# An antibody Fv against ribosomal protein bS18

The target is bS18 from Frankiaceae, a protein of the small subunit of the bacterial ribosome. The site addressed here is made of helical segments and their adjoining loops, where hydrophobic side chains lie among acidic and basic ones.

Target sequence: MTNRQRRPVKNPRKKPDILIERGITYVDYKDTALLRMFISDRGKIRSRRVTGLTPKQHREIARAIKNAREMALLPYSTRPR

Starting Fv: VH: QVQLQQSRAELARPGASVKMSCKASGYTFSKSVMQWVKQRPGQALEWIGYIIVAKDEVKNNQKFKDKATLTADKSSSTAYMQLSSLTSDDSAVYYCARLGSNTDYWGQGTTLTVSS VL: DIVLTQSPAILSVTPGDSVSLSCRASQSIDFYLHWYQQRSHESPRLLITYANVLASGIPSRFSGNGSGTDFTLNINSVETEDFGMYFCQQTSTGQKTFGGGTKLEIK

All structures and outcomes are computed rather than measured, with each edit's effect inferred from a predicted complex. Binder residues carry the prefix VH or VL and are numbered sequentially along each chain, not by an antibody scheme. Each variant is made from, and compared with, the best design so far, called the parent sequence.

## The VL framework and the edge of CDR-L1

The first variant carries VL T49->D, at a framework position where the threonine only grazes target R22. Modeling suggests that the binder gains affinity with this edit, and the variant becomes the parent sequence.

The aspartate forms a salt bridge with target R22, while VH D104 gives up its own bridge to that arginine. Among other adjustments, VH N102 meets target M37, and the VH contacts with target I20 and I24 lapse. Since the arginine has exchanged one acidic partner for another, the likely explanation is that VL position 49 presents the charge in a better place.

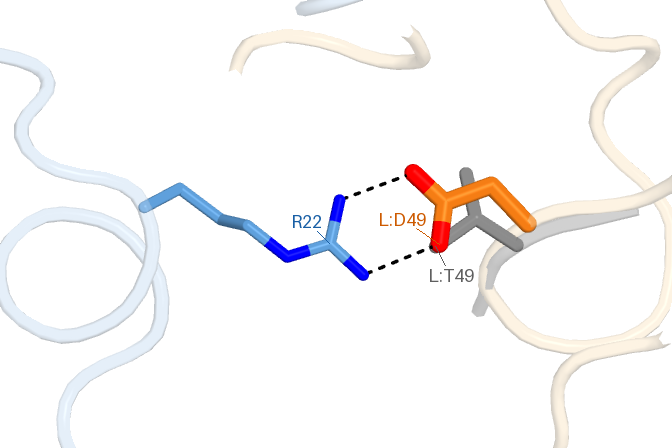
VL T49->D beside target R22, with the old side chain in gray, the new one in orange and the target residue in blue. Dashes in these pictures mark polar contacts in a single prediction; some don't hold up in repeat predictions, and the text doesn't count them.

The next edit, VL S28->T, adds a methyl group to a CDR-L1 serine that brushes target K15. In silico, this should not alter affinity, and the parent sequence stands. The threonine has no lasting contact with the target, which suggests that the position is too peripheral for so small a change to register.

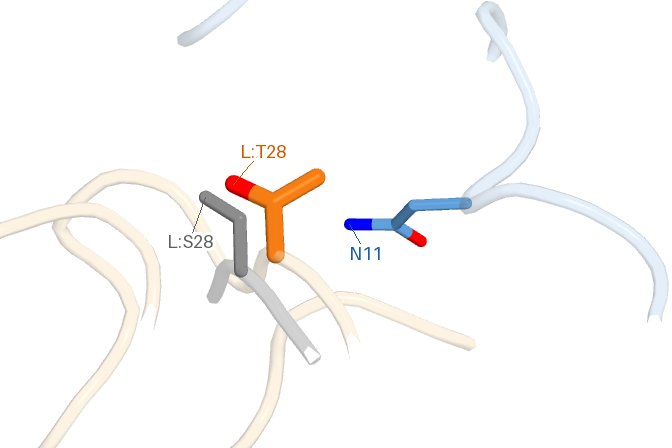
VL S28->T, shown with target N11.

One residue earlier, VL Q27->L replaces a glutamine that has no consistent partner on the target. The edit essentially leaves predicted binding as it was, and it is not kept. Leucine finds no partner either, and elsewhere VH N102 loses touch with target M37. A hydrophobic side chain generally helps when it is buried, and this one appears to have no target surface to cover.

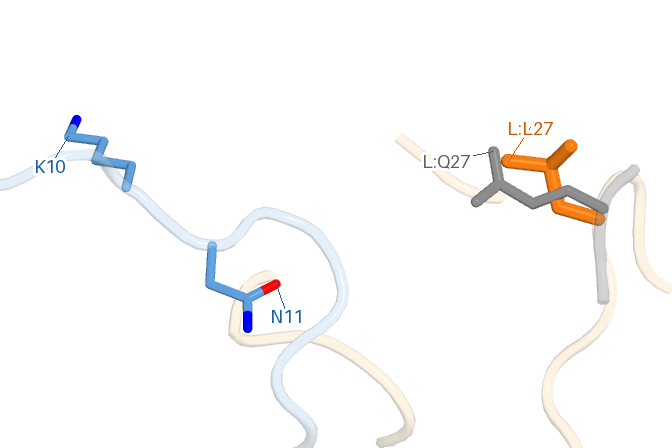
VL Q27->L, shown with target K10 and N11.

## The VL loops over target P16, I18 and M37

In CDR-L2, VL Y50->R replaces a tyrosine that lies against target I18, R22 and M37. In predicted binding, the advantage goes to the parent sequence by a wide margin, so the tyrosine stays.

Of the tyrosine's partners, arginine retains only target M37. Nearby, VL F31 comes away from target I18 and V50, and new VH contacts with target I20 and G23 do not compensate. The aromatic ring probably supplies a broad surface that a flexible chain cannot match, and a positive charge may also be unwelcome so near target R22.

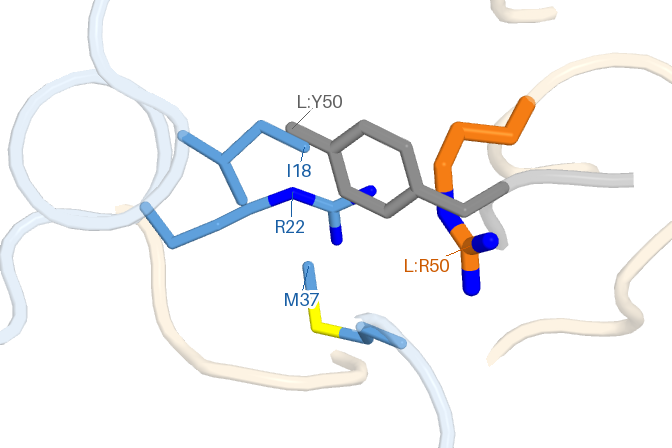
VL Y50->R among target I18, R22 and M37.

The edit evaluated next is VL Y32->R, in CDR-L1. This tyrosine rests against target K15, I18 and V50 and hydrogen-bonds to the backbone of target V50 and T51. The result is predicted to be a tighter binder than the parent sequence, and it is carried forward.

Arginine preserves those backbone bonds, adds another to the backbone of target P16, and lies along target P16 and I18. VL S92 also gains a hydrogen bond to target K15, and VH V33 meets target E21. A guanidinium group is well suited to exposed carbonyl oxygens, although the gain may owe as much to removing an awkwardly fitting ring as to any bond the arginine makes.

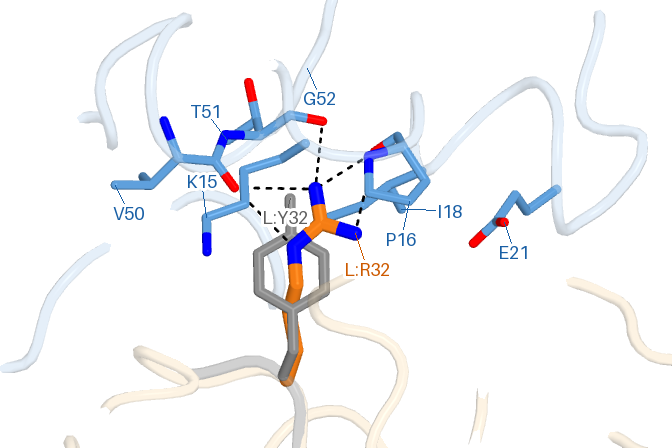
VL Y32->R with target K15, P16, I18, V50 and T51.

In CDR-L3, VL G94->F puts a large ring in place of a glycine that scarcely reaches target P16. Modeling suggests that the binder simply retains its affinity, and the edit is left behind. Phenylalanine does settle against target P16, but VH N102 loses its hydrogen bond to the backbone of target L34 and its contact with target M37. The local gain and the losses elsewhere may cancel.

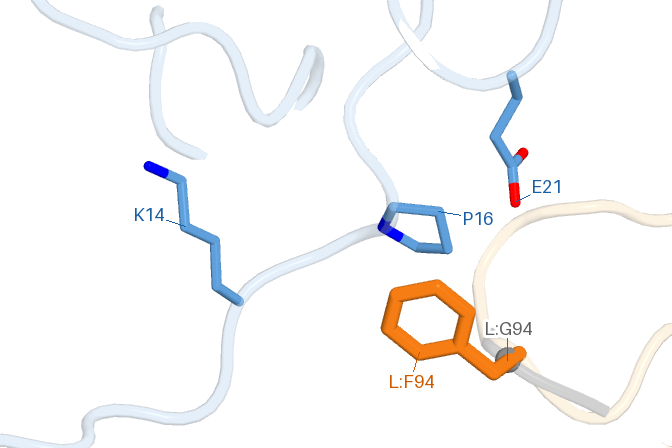
VL G94->F with target K14, P16 and E21.

The variant VL F31->W/V53->I enlarges a side chain in each of CDR-L1 and CDR-L2. The phenylalanine contacts target I18, R46 and V50, and the valine contacts target A33, R36 and M37. In silico, the pair should raise affinity, and both edits enter the parent sequence.

Tryptophan keeps the phenylalanine's partners, extends to target T51, and hydrogen-bonds to the backbone of target M37, something an indole NH can do and a phenyl ring cannot. Isoleucine touches the same residues as valine. Meanwhile VH V33 leaves target E21, and VH N102 leaves target L34 and M37. The new contacts belong to the tryptophan, but isoleucine could be filling its space more closely, so the credit goes to the pair.

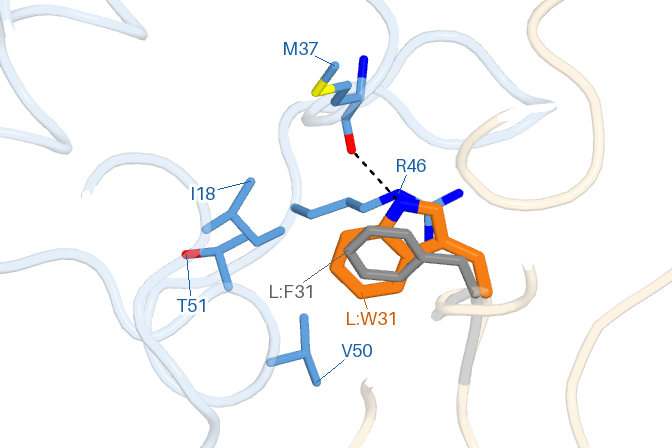
VL F31->W among target I18, M37, R46, V50 and T51.

## Around the charges of target R22, E21 and K15

VL D49->T restores the starting threonine in place of the aspartate that pairs with target R22. What this does is reduce predicted binding sharply, and the aspartate is retained.

Threonine makes only glancing contact with the arginine, and the Fv shifts on the target. VH Y50 and VL K96 both lose target E21, while VH picks up contacts with target I20, G23 and T25. Together with the first variant, this suggests that the framework salt bridge helps to set the position of the whole binder.

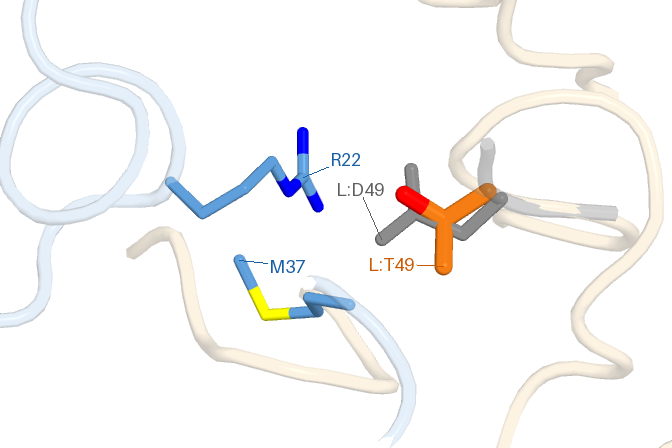
VL D49->T with target R22 and M37.

In CDR-H2, VH Y50->D replaces a tyrosine that both leans on target E21 and hydrogen-bonds to it. The predicted comparison with the parent sequence is a tie, and the edit is not adopted.

The aspartate sits close to the like charge of target E21, ordinarily an unfavorable arrangement. However, VL R32 now forms a salt bridge with that glutamate, which may offset the cost. It is also possible that the tyrosine's bond contributes little in the first place.

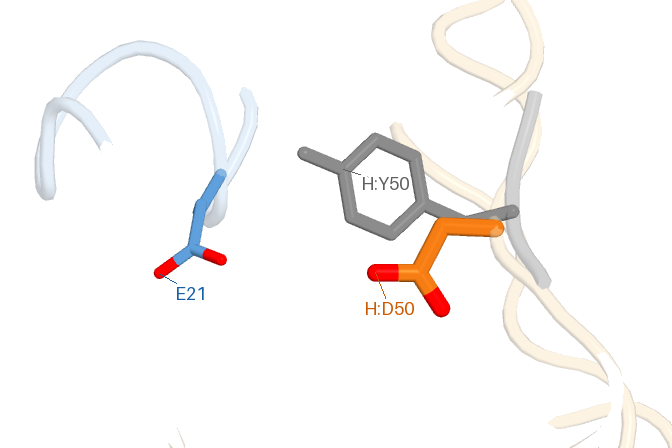
VH Y50->D beside target E21.

Next under evaluation is VH K55->D/VL D30->E. The lysine has no regular contact with the target, whereas the aspartate forms a salt bridge with target K15. The resulting binder is expected to be about as tight as the parent sequence, which stays unchanged.

VH D55 remains out of contact, and VL E30 keeps the bridge while also touching target V50. Plausibly, the charge reversal is too remote to matter and the flexible target lysine accommodates an acid of either length.

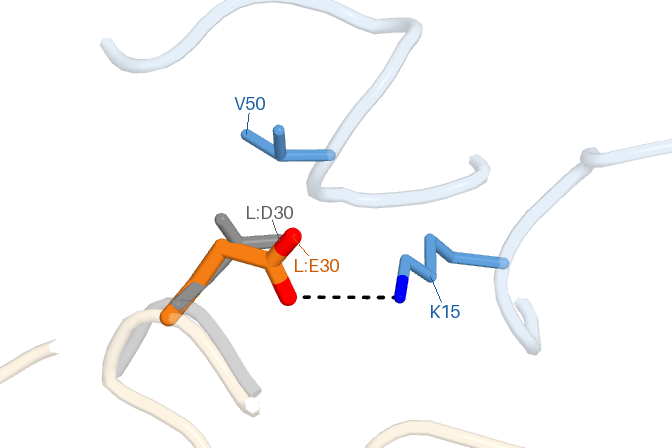
VL D30->E with target K15 and V50.

## From CDR-L1 across to CDR-H3

VL W31->I/I53->V makes two side chains smaller. The tryptophan spans target I18, R46, V50 and T51 and bonds to the backbone of target M37, while the isoleucine covers target A33, R36 and M37. Modeling suggests that the binder loses a great deal of affinity, and neither edit is kept.

VL I31 reaches only target R46, and VL V53 holds target A33 and R36 but not M37. Loss of the broad ring and its hydrogen bond is a likely cause, although this variant does not separate the two edits.

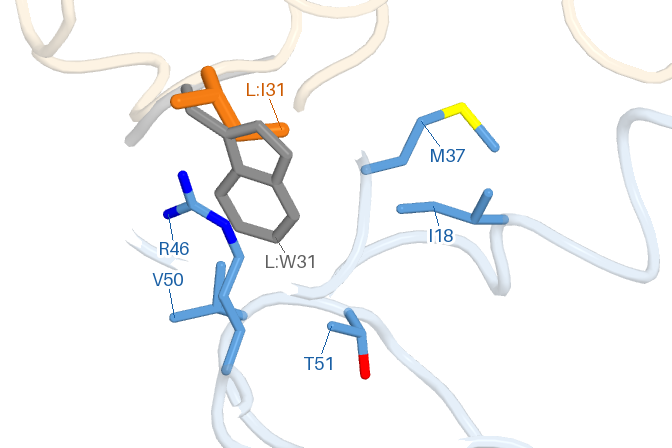
VL W31->I among target I18, M37, R46, V50 and T51.

VH N102->V/VL R32->V places a valine in each chain. The asparagine sits against target A33. The arginine contacts target P16 and I18 and bonds to the backbone of target P16, V50 and T51. In silico, these edits should leave affinity about the same, and the parent sequence continues.

VH V102 still meets target A33, but VL V32 has no persistent contact, and VL S92 loses its bond to target K15. The contacts do not explain the tie. Either the arginine's bonds are worth less than they appear, or the VH valine makes up for them.

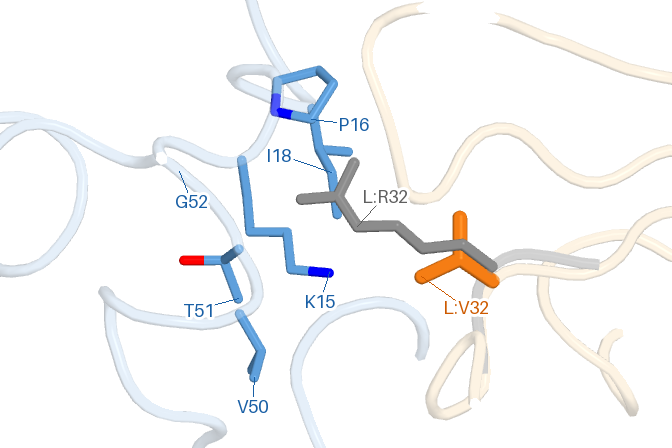
VL R32->V with target K15, P16, I18, V50 and T51.

In CDR-H3, VH S101->Y replaces a serine that hydrogen-bonds to target D31 and touches target L34. The effect is to reduce predicted binding, so the serine remains.

Tyrosine also bonds to target D31, and it spreads over target I24, D31, A33, L34 and M37. This wider footprint does not account for the loss. The ring may crowd the loop or shield the target's carboxylate from water, costs that mere proximity would not reveal.

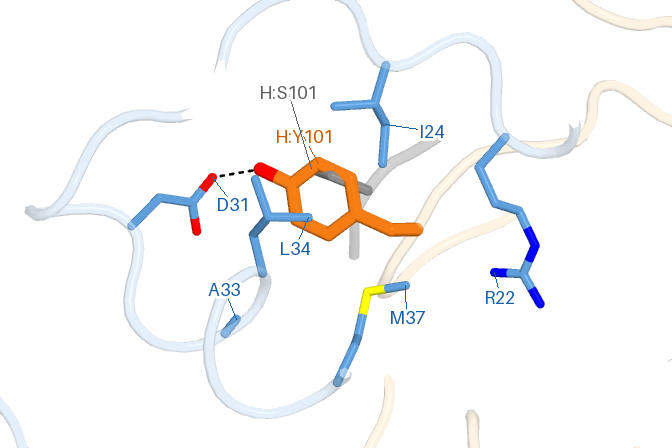
VH S101->Y among target I24, D31, A33, L34 and M37.

## CDR-L2, CDR-H2 and their neighbors

VL Y50->L/T91->N alters the tyrosine lying across target I18, R22 and M37, along with a CDR-L3 threonine that skims target P16. Between variant and parent sequence, the predicted binding advantage lies with the parent, and the variant is set aside.

Leucine contacts only target M37. The asparagine gains a hydrogen bond to target E21, but VH Y50 loses its own, and VH S101 loses its bond to target D31. The reduced reach of leucine recalls that of arginine at the same position, though the rearranged hydrogen bonds may share responsibility.

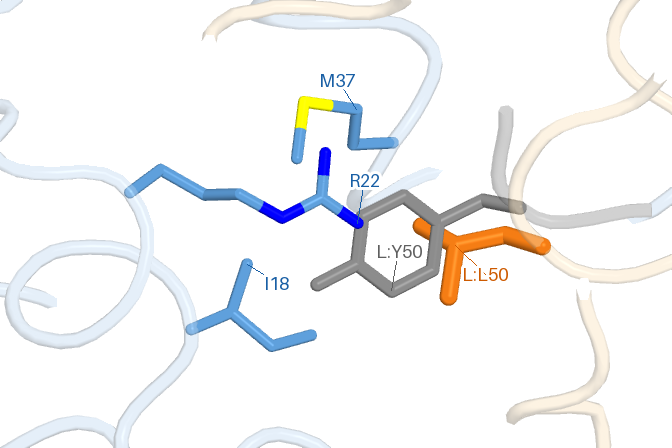
VL Y50->L among target I18, R22 and M37.

VL Y50->R is now evaluated in a parent sequence that has acquired VL W31, R32 and I53, with the tyrosine still against target I18, R22 and M37. The result is predicted to be a far looser binder, and it is discarded. The variant cannot be placed reliably on the target, so there are no new contacts to interpret. The intervening edits apparently do not make this position any more tolerant of arginine.

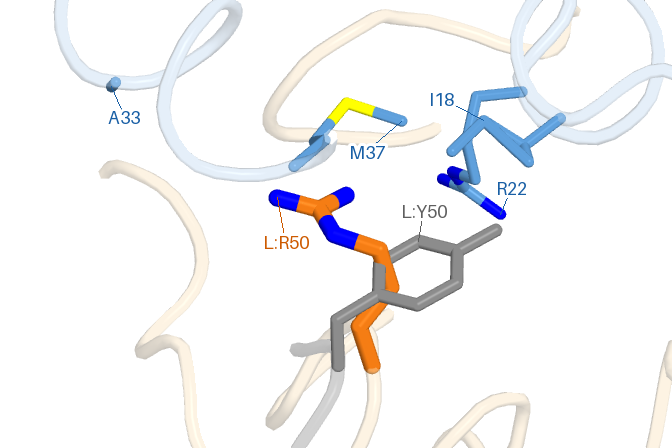
VL Y50->R with target I18, R22, A33 and M37.

VH Y50->N/VL R32->Y replaces the tyrosine bonded to target E21 and the arginine bonded to the backbone of target P16, V50 and T51. Modeling suggests a large loss of affinity, and the parent sequence is kept.

VH N50 hardly reaches target E21. VL Y32 lies against target K15 and I18, but its backbone bonding is limited to target V50. In addition, VL W31 loses target I18 and VL S92 loses target K15. This agrees with the earlier preference for arginine over tyrosine at VL position 32, where the ring may disturb its neighbors, but the VH edit could also contribute.

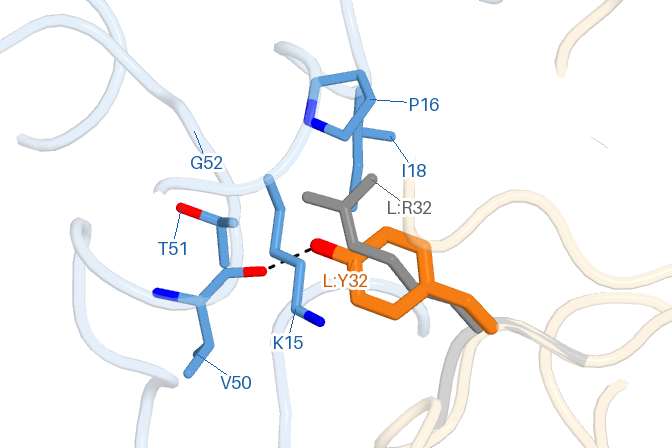
VL R32->Y with target K15, P16, I18, V50 and T51.

## The interface as a whole

The best design overall carries VL F31->W/Y32->R/T49->D/V53->I, with VH unchanged. It is predicted to bind far better than the starting Fv, and its interface is modeled with confidence.

Final Fv: VH: QVQLQQSRAELARPGASVKMSCKASGYTFSKSVMQWVKQRPGQALEWIGYIIVAKDEVKNNQKFKDKATLTADKSSSTAYMQLSSLTSDDSAVYYCARLGSNTDYWGQGTTLTVSS VL: DIVLTQSPAILSVTPGDSVSLSCRASQSIDWRLHWYQQRSHESPRLLIDYANILASGIPSRFSGNGSGTDFTLNINSVETEDFGMYFCQQTSTGQKTFGGGTKLEIK

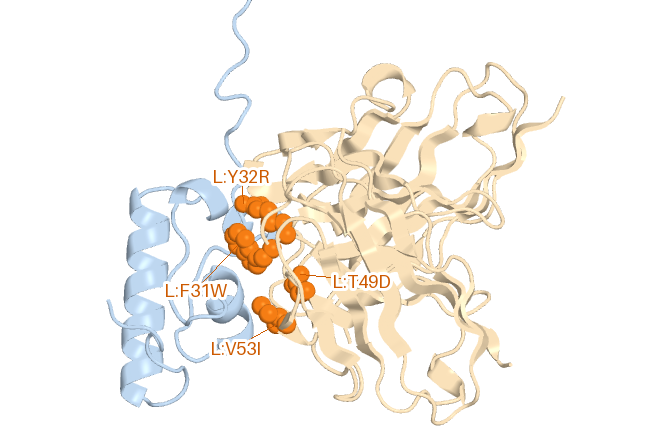
The final complex, with the target in pale blue, the binder in pale orange and the side chains that differ from the start as orange spheres.

The predictions favor an interface carried mainly by VL. The clearest preferences are aspartate at VL 49, paired with target R22, and tyrosine at VL 50, spanning target I18, R22 and M37. Tryptophan at VL 31 and isoleucine at VL 53 are favored as a pair, offering broad nonpolar surface and a hydrogen bond to the target backbone. At VL 32, arginine is preferred to tyrosine, although valine is tolerated in the company of VH V102.

Around this core, the predictions favor serine over bulky tyrosine at VH 101, facing target D31, and appear to accept either acid at VL 30, facing target K15. The edits tried at VL 27, 28 and 94 bring no predicted benefit. The changes to avoid are removing the charge at VL 49, putting arginine at VL 50, shrinking VL 31 and 53 together, and the combinations VL Y50->L/T91->N and VH Y50->N/VL R32->Y. On this target, a well-placed charge and well-fitted rings count for more in predicted binding than added contact alone.